# Mutating a nanobody against an acyl-CoA thioesterase

Target, an acyl-CoA thioesterase from Chloroflexota: MDNLFKHHIELAIRYGDLDTLGHVNNAKYATYIEQARVTYVNELGLWDGSPSEMGLILARIEIDFKAPLIMADKTVIVWTRCSRLGNKSFDMMHQVVTPSGKLAATCKAVGVVYNYKHECTIPMPDDWRKRLIAYEPGL

Starting nanobody: QLQLVESGGGLVQAGGSMRLSCAASGFTDDSVFGWHRQAPGKQRELVAKIIDKFTFYDDSVKGRFTISRDNTKNTVYLQMNSLKVEDTAVYYCAAGDIESEPRPDYWGQGTQVTVSS

Predicted complex (target, then binder):
């Protein structure tokens, strides 16, 4: 695993996540990654997840499926890091792994800072930029 | 004109302490400063960085090293405690703007730290 990842969450695989082959449905990977992304930005003090004034919207997501997830895996661990900062945007990388070390998926995503009150994208606040730079070894 | 000049390196016994200084002329309060090190035969690695009140430390030095900045003296410090032989390296001060990519943009010439057993 890339040693640049510092943030993670652990999520239970739910019975309802499975498809008819007994594998986690590909669409559910995006939901695991979404929860990790929201938790990441919340724990860094950027956004609390509410659409009050400022937050983020997802502009792009790319998921590479590496291995199936099954009920016997029990949980997934989703790692998140910010890999690049733009004027209004930040690039994120994710890994979905099992406790046994199986790499189930990788993800690249682009988030954009959004003002919900004015319904527009805005430049990243300096406070957000500073927090991300300080948290991420690769920035 | 932007400059970074390191000082304070030298020889120290394992378990000892040392403080590195980096005179950082021409930089703003919003600059990102870091200390990197390069051991013989190894790649240069980030040790610590500071921006505003926020700091980062590599796991290998967390709890032993402290980065700080004195804006009135335009100087960035690395306080190194409980030094180990593995900390032996050339230490470089580095800086960049918060909007630069890639970072860091500027490097000092380095100062040798040698930790003897």
């Amino acid at each position: 695993m890339d040693n640049l990842f510092k943030h993670h969450i652990e999520l239970a695989i739910r019975y309802g996540d499975l498809d008819t082959l007994g594998h986690v449905n590909n669409a559910k990977y995006a939901t695991y990654i979404e929860q990790a992304r929201v938790t990441y930005v919340n724990e860094l003090g950027l956004w609390d997840g509410s659409p009050s004034e400022m937050g983020l919207i997802l502009a792009r997501i790319e998921i590479d499926f590496k291995a199936p997830l099954i009920m016997a895996d029990k949980t997934v661990i989703v790692w998140t890091r910010c890999s690049r900062l733009g004027n209004k945007s930040f690039d994120m990388m994710h890994q979905v792994v099992t406790p046994s070390g199986k790499l189930a998926a990788t993800c690249k995503a682009v988030g954009v800072v959004y003002n919900y009150k004015h319904e527009c994208t805005i430049p990243m606040p300096d406070d957000w930029r500073k927090r991300l730079i300080a948290y991420e070894p690769g920035l | 004109q932007l400059q970074l000049v390191e000082s304070g390196g030298g020889l120290v016994q394992a378990g000892g302490s040392m403080r590195l200084s980096c005179a950082a002329s021409g930089f703003t309060d919003d600059s990102v400063f870091g200390w990197h090190r390069q051991a013989p035969g190894k790649q240069r690695e980030l040790v610590a960085k500071i921006i505003d009140k926020f700091t980062f430390y590599d796991d290998s030095v967390k709890g032993r090293f402290t980065i700080s900045r004195d804006n009135t003296k335009n100087t960035v410090y690395l306080q190194m405690n409980s030094l180990k032989v593995e900390d032996t390296a050339v230490y470089y001060c580095a800086a960049g703007d918060i909007e630069s990519e890639p970072r860091p943009d500027y490097w000092g010439q380095g100062t040798q730290v040698t930790v003897s057993s």

The site centres on the target's last helix, where charged D126, R129, K130 and R131 lie beside nonpolar I133 and A134. It extends to the tail (E136, P137, L139) and to nearby K6 and R84. The nanobody meets this surface mainly through its CDR2 and CDR3 loops. Numbering is sequential along each chain and follows no antibody scheme.

All structures and outcomes here are computed predictions, untested by experiment. Each round is built on and compared with the working design, the best variant so far.

## Round 1: E99->Y

The CDR3 mutation E99->Y greatly improves predicted binding. E99 rests against target R129 but puts a negative charge near target D126. Tyrosine keeps the R129 contact and hydrogen-bonds to D126, while binder I98 also gains packing there. Replacing repulsion with a hydrogen bond probably explains the gain. Y99 enters the working design.

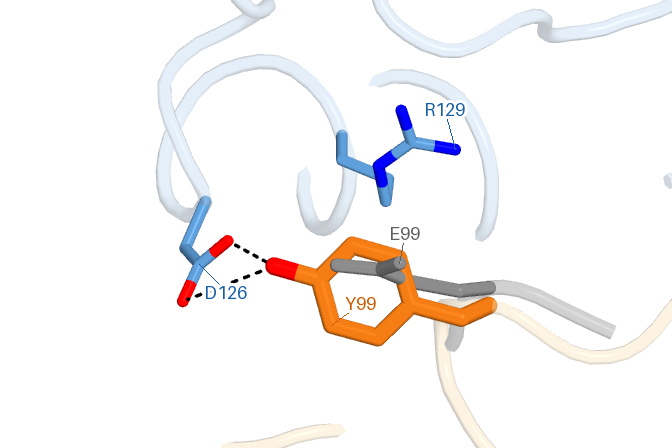
E99->Y, with the old side chain gray, the new one orange, and target D126 and R129 blue. Dashes in these pictures mark polar contacts in a single prediction; some don't hold up in repeat predictions, and the text doesn't count them.

## Round 2: I51->F and R103->L

With I51->F in CDR2 and R103->L in CDR3, the nanobody is far less likely to bind, by the model. I51 normally lies against target K130 and A134, and R103 against I133. The variant cannot be placed reliably, so its contacts are unknown. Phenylalanine may crowd the helix, but either mutation could be responsible, and neither is kept.

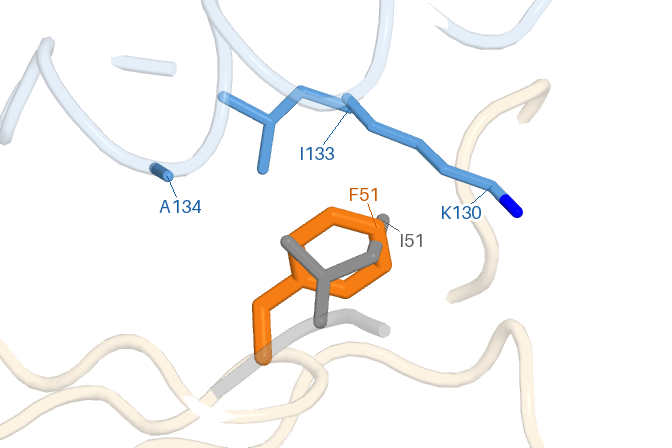
I51->F beside target K130, I133 and A134.

## Round 3: K49->F

Making K49->F in CDR2 leaves the modelled interaction much weaker. K49 hydrogen-bonds to the backbone of target I133, E136 and L139 and touches A134. Its ammonium group suits the carbonyl oxygens exposed where a helix ends. Phenylalanine cannot donate such bonds, which may be why no dependable complex emerges. K49 stays.

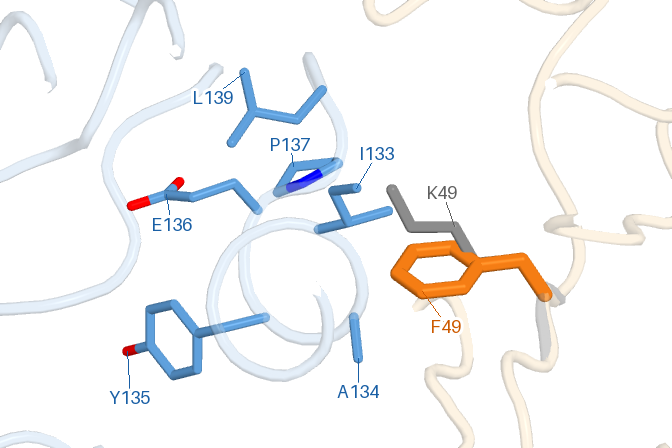
K49->F laid onto the earlier pose, near target I133, E136 and L139.

## Round 4: D29->K and K49->A

Together, D29->K in CDR1 and K49->A are expected to hurt severely. D29 only grazes target K130, whereas K49 ties into the target backbone, and the variant's binding position is uncertain. Alanine's inability to replace those bonds is a likely cause, although a new positive charge near K130 could contribute. Both are discarded.

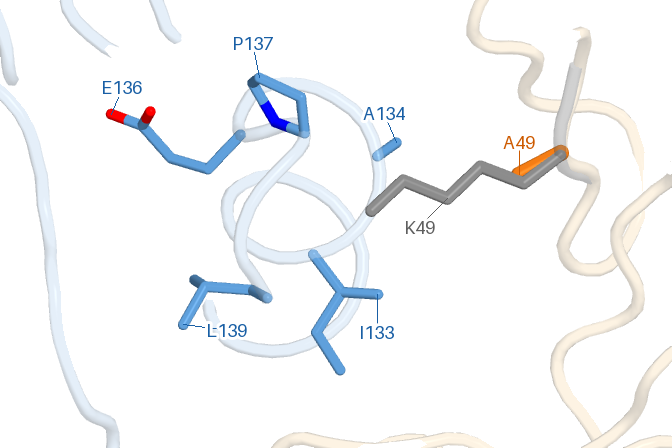
K49->A overlaid on the earlier pose, with target I133, E136 and L139.

## Round 5: I51->R

Predicted binding falls sharply with I51->R. Isoleucine offers a compact nonpolar surface to target K130 and A134, while the arginine variant has no convincing placement. A long, positive side chain probably fits poorly beside the target's lysine. I51 is retained.

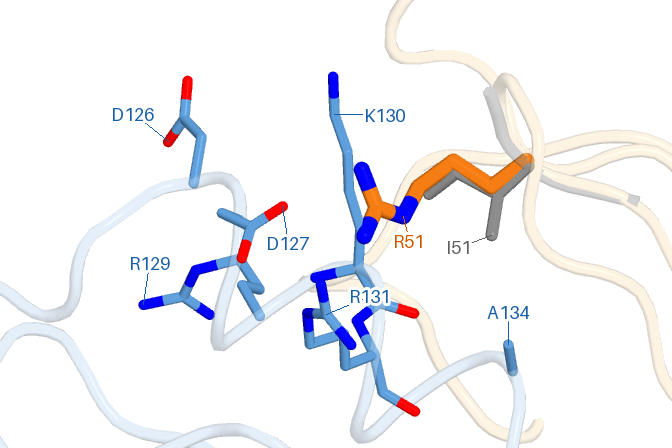
I51->R superimposed on the earlier pose, near target K130, R131 and A134.

## Round 6: F54->D

The CDR2 mutation F54->D is far inferior by the score. The F54 ring lies across target K130, R131 and A134, and with aspartate the model cannot settle on a complex. An acid might seem suited to lysine and arginine, but their long hydrocarbon stems also provide packing surface, which appears to matter more here. The mutation is dropped.

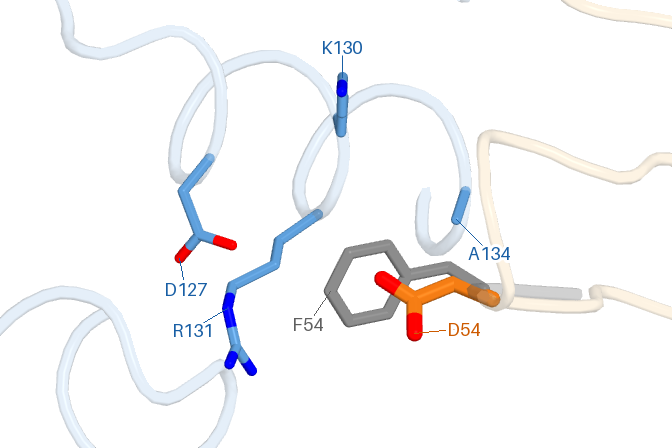
F54->D laid onto the earlier pose, with target D127, K130, R131 and A134.

## Round 7: K49->Y and R103->F

Combining K49->Y with R103->F greatly reduces predicted binding. The original residues supply backbone hydrogen bonds and packing on target I133, respectively, and no trustworthy pose shows what replaces them. A tyrosine hydroxyl is probably a poor substitute for lysine's charged tip, though the effect of F103 cannot be separated. Neither is carried forward.

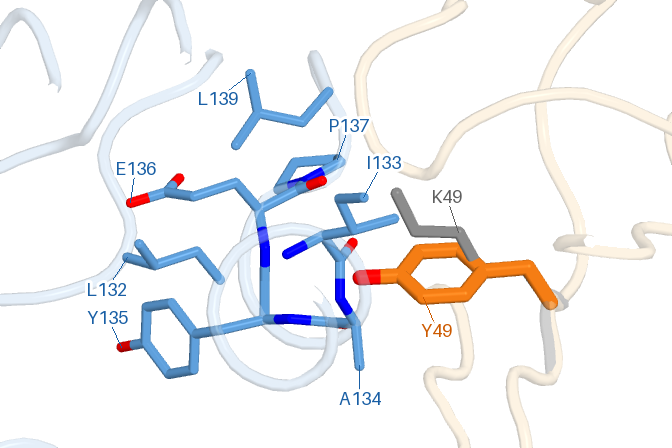
K49->Y overlaid on the earlier pose, beside target I133, E136 and L139.

## Round 8: F54->Y and P104->E

F54->Y with the CDR3 mutation P104->E leaves predicted binding essentially unchanged. Y54 hydrogen-bonds to target D127 and R131, and its packing shifts from A134 to D127. Binder R103 gains contact with target L139, while position 104 has no consistent contact before or after. The added bonds bring no net gain in this pairing, so the working design stands.

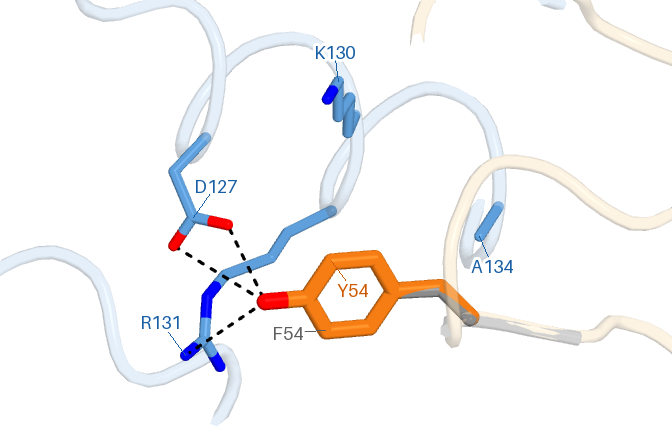
F54->Y among target D127, K130, R131 and A134.

## Round 9: K49->W and Y99->Q

The modelled interaction gets far weaker with K49->W and Y99->Q. The pair removes both the lysine that bonds to the target backbone and the tyrosine that engages target D126 and R129. The resulting complex is too uncertain to interpret, and either loss could matter. K49 and Y99 remain.

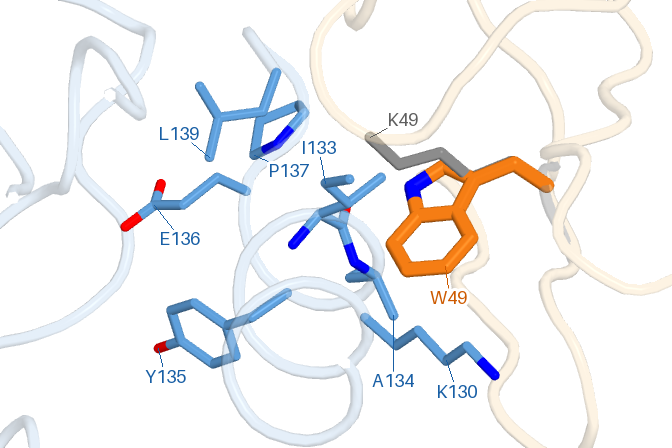
K49->W superimposed on the earlier pose, near target I133, E136 and L139.

## Round 10: D29->W

D29->W is expected neither to help nor to hurt. Tryptophan, like aspartate, only brushes target K130, suggesting that this position is peripheral. Binder D30 no longer sits close to the like charge of target D126, but no clear benefit follows. D29 stays.

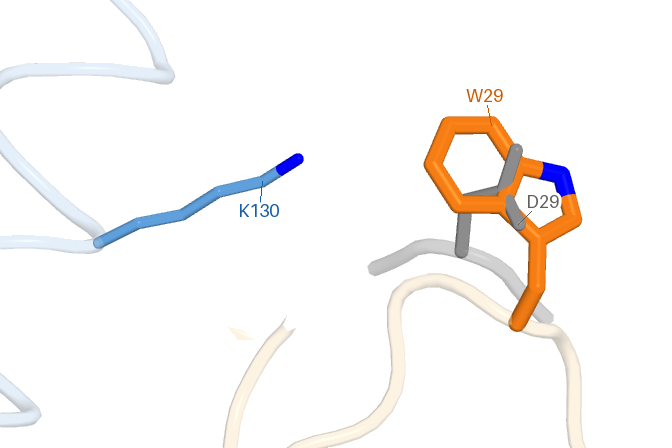
D29->W with target K130.

## Round 11: F54->Y and F56->Y

With F54->Y and F56->Y, both in CDR2, the modelled interaction gets stronger. Y54 preserves the ring's packing on target K130, R131 and A134 and adds hydrogen bonds to D127 and R131. Y56 touches target K6 and P137, whereas F56 in the working design touches only P137. Binder E101 also regains a salt bridge to target R84, seen in the starting complex.

Tyrosine plausibly suits this charged surface by adding a polar tip to an aromatic ring. However, neither mutation is tested alone, and Y54 gives no net gain alongside E104 in round 8, so the credit belongs to the pair. Both join Y99 in the working design.

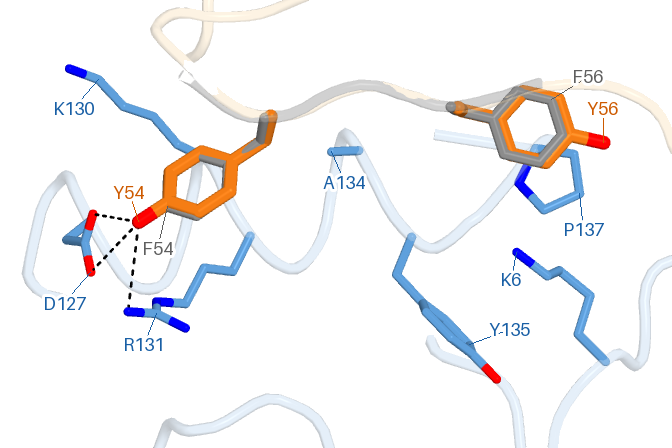
F54->Y and F56->Y with target K6, D127, K130, R131, A134 and P137.

## Round 12: S31->T and G96->Y

S31->T in CDR1 plus G96->Y in CDR3 is about equal to the working design by the score. Neither serine nor threonine at position 31 steadily touches the target. Y96 hydrogen-bonds to the backbone of target L139, and binder I98 gains a backbone hydrogen bond with target R129, but binder R103 leaves target I133. These changes may cancel, and neither mutation is adopted.

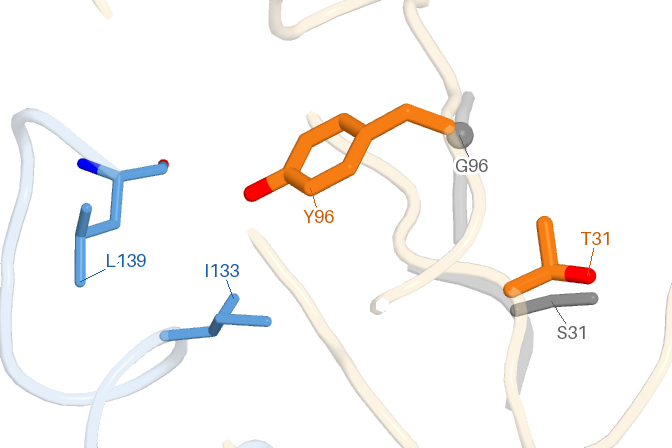
G96->Y and S31->T, shown with target I133 and L139.

## Round 13: Y56->N

Y56->N makes the nanobody less likely to bind, by the model. Asparagine hydrogen-bonds to target K6 but gives up the ring's packing on K6 and P137. Binder Y54 also loses contact with target A134, and the bridge from binder E101 to target R84 disappears. A small polar group seems unable to replace the aromatic surface, so Y56 stays.

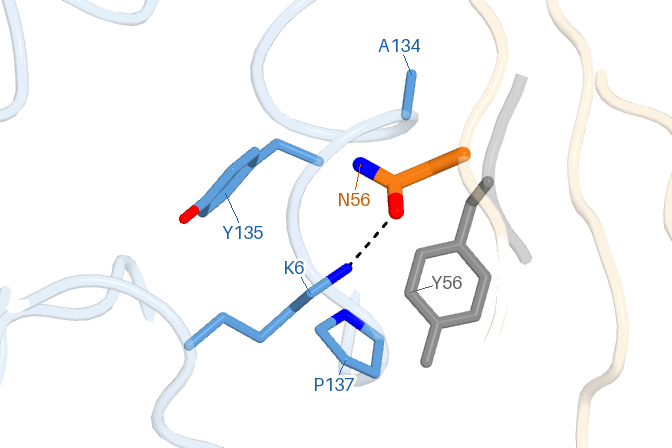
Y56->N near target K6, A134, Y135 and P137.

## Round 14: I51->L and G96->Y

Pairing I51->L with G96->Y is expected to hurt greatly. Leucine keeps contact with target K130 but trades A134 for I133, while Y96 again reaches the L139 backbone. Binder D52, I98 and R103 lose packing on target K130, D126 and I133, respectively. Leucine's different branching may disturb the fit, although this round alone cannot assign the loss. Both are set aside.

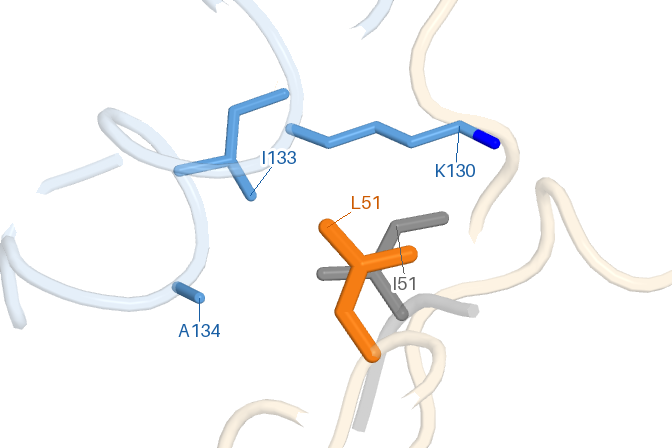
I51->L beside target K130, I133 and A134.

## Round 15: G96->Y

On its own, G96->Y leaves predicted binding about the same. Unlike glycine, Y96 bonds to the target L139 backbone, and binder Y54 gains packing on target D127. Against this, binder I98 and R103 again lose their contacts with target D126 and I133. G96 is retained. The comparison points to L51, alone or in combination with Y96, as the liability in round 14.

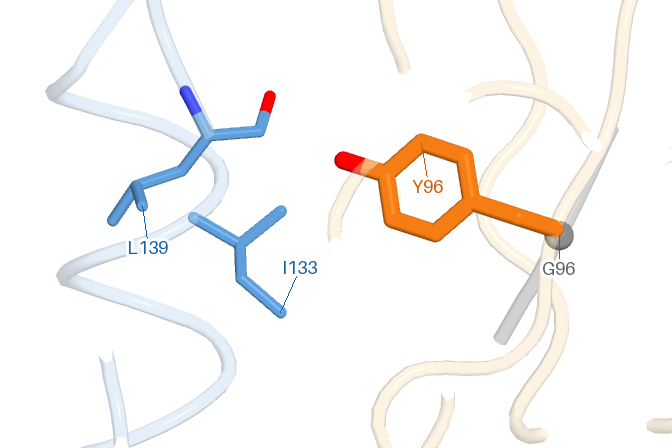
G96->Y with target I133 and L139.

## Round 16: Y54->W

After Y54->W, the modelled interaction is about as strong as before. Tryptophan rests on target R131 and A134 but lacks tyrosine's K130 contact and hydrogen bonds to D127 and R131. Those bonds therefore seem dispensable when a larger ring covers the helix. The working design keeps Y54.

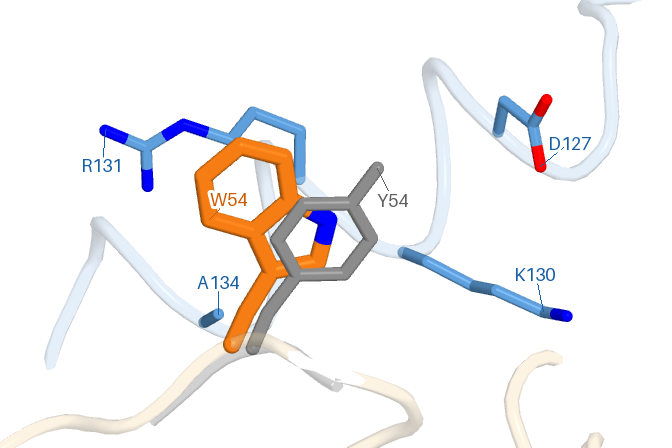
Y54->W among target D127, K130, R131 and A134.

## Round 17: I51->L and Y99->R

Predicted binding is reduced by I51->L together with Y99->R. Arginine forms a salt bridge with target D126 in place of tyrosine's hydrogen bond and R129 packing. L51 again shifts from target A134 to I133, and binder D52 loses packing on target K130. Leucine is a plausible cause, but arginine's own effect is unresolved. Neither is kept.

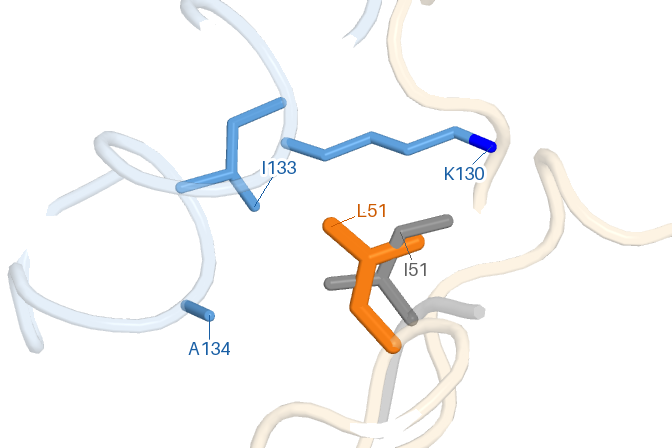
I51->L with target K130, I133 and A134.

## Round 18: K49->M and I51->F

The variant carrying K49->M and I51->F is far inferior by the score. Methionine resembles lysine in shape but cannot donate its hydrogen bonds to the target backbone, and phenylalanine adds bulk where I51 meets target K130 and A134. Either could explain why the model finds no reliable arrangement. Both are rejected.

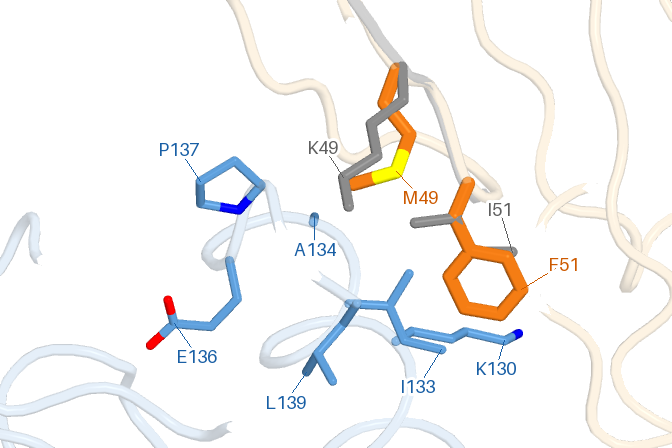
K49->M and I51->F laid onto the earlier pose, near target K130, I133, A134, E136 and L139.

## The final design: E99->Y, F54->Y and F56->Y

The best design overall comes from round 11. Its predicted binding is greatly improved over the start, and the modelled interface carries moderate confidence.

Final nanobody: QLQLVESGGGLVQAGGSMRLSCAASGFTDDSVFGWHRQAPGKQRELVAKIIDKYTYYDDSVKGRFTISRDNTKNTVYLQMNSLKVEDTAVYYCAAGDIYSEPRPDYWGQGTQVTVSS

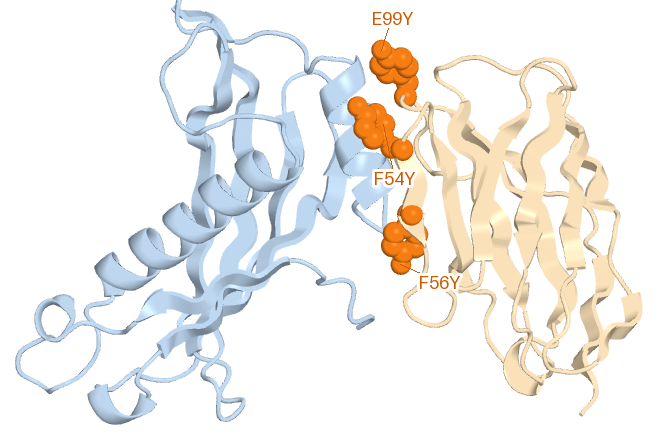
The final complex, with the target pale blue, the binder pale orange and the mutated side chains as orange spheres.

## What this target wants from a binder

The predictions favor lysine at binder position 49, donating hydrogen bonds to the target backbone where the helix ends, and isoleucine at 51, fitted against target K130 and A134. Every variant that replaces either has weaker predicted binding, although many also carry a second mutation.

Around this core, they favor aromatic rings. Tyrosine and tryptophan serve about equally at binder position 54, over the helix, while tyrosine at 56 covers target K6 and P137. At binder position 99, tyrosine offers both a hydrogen bond to target D126 and packing on R129.

The changes to avoid, by the model, are an acid at 54 or 99, a small polar residue at 56, and added bulk, charge or altered branching at 51. Mutations at binder positions 29, 31, 96 and 104 show no predicted benefit in the combinations tried, even where they add a hydrogen bond.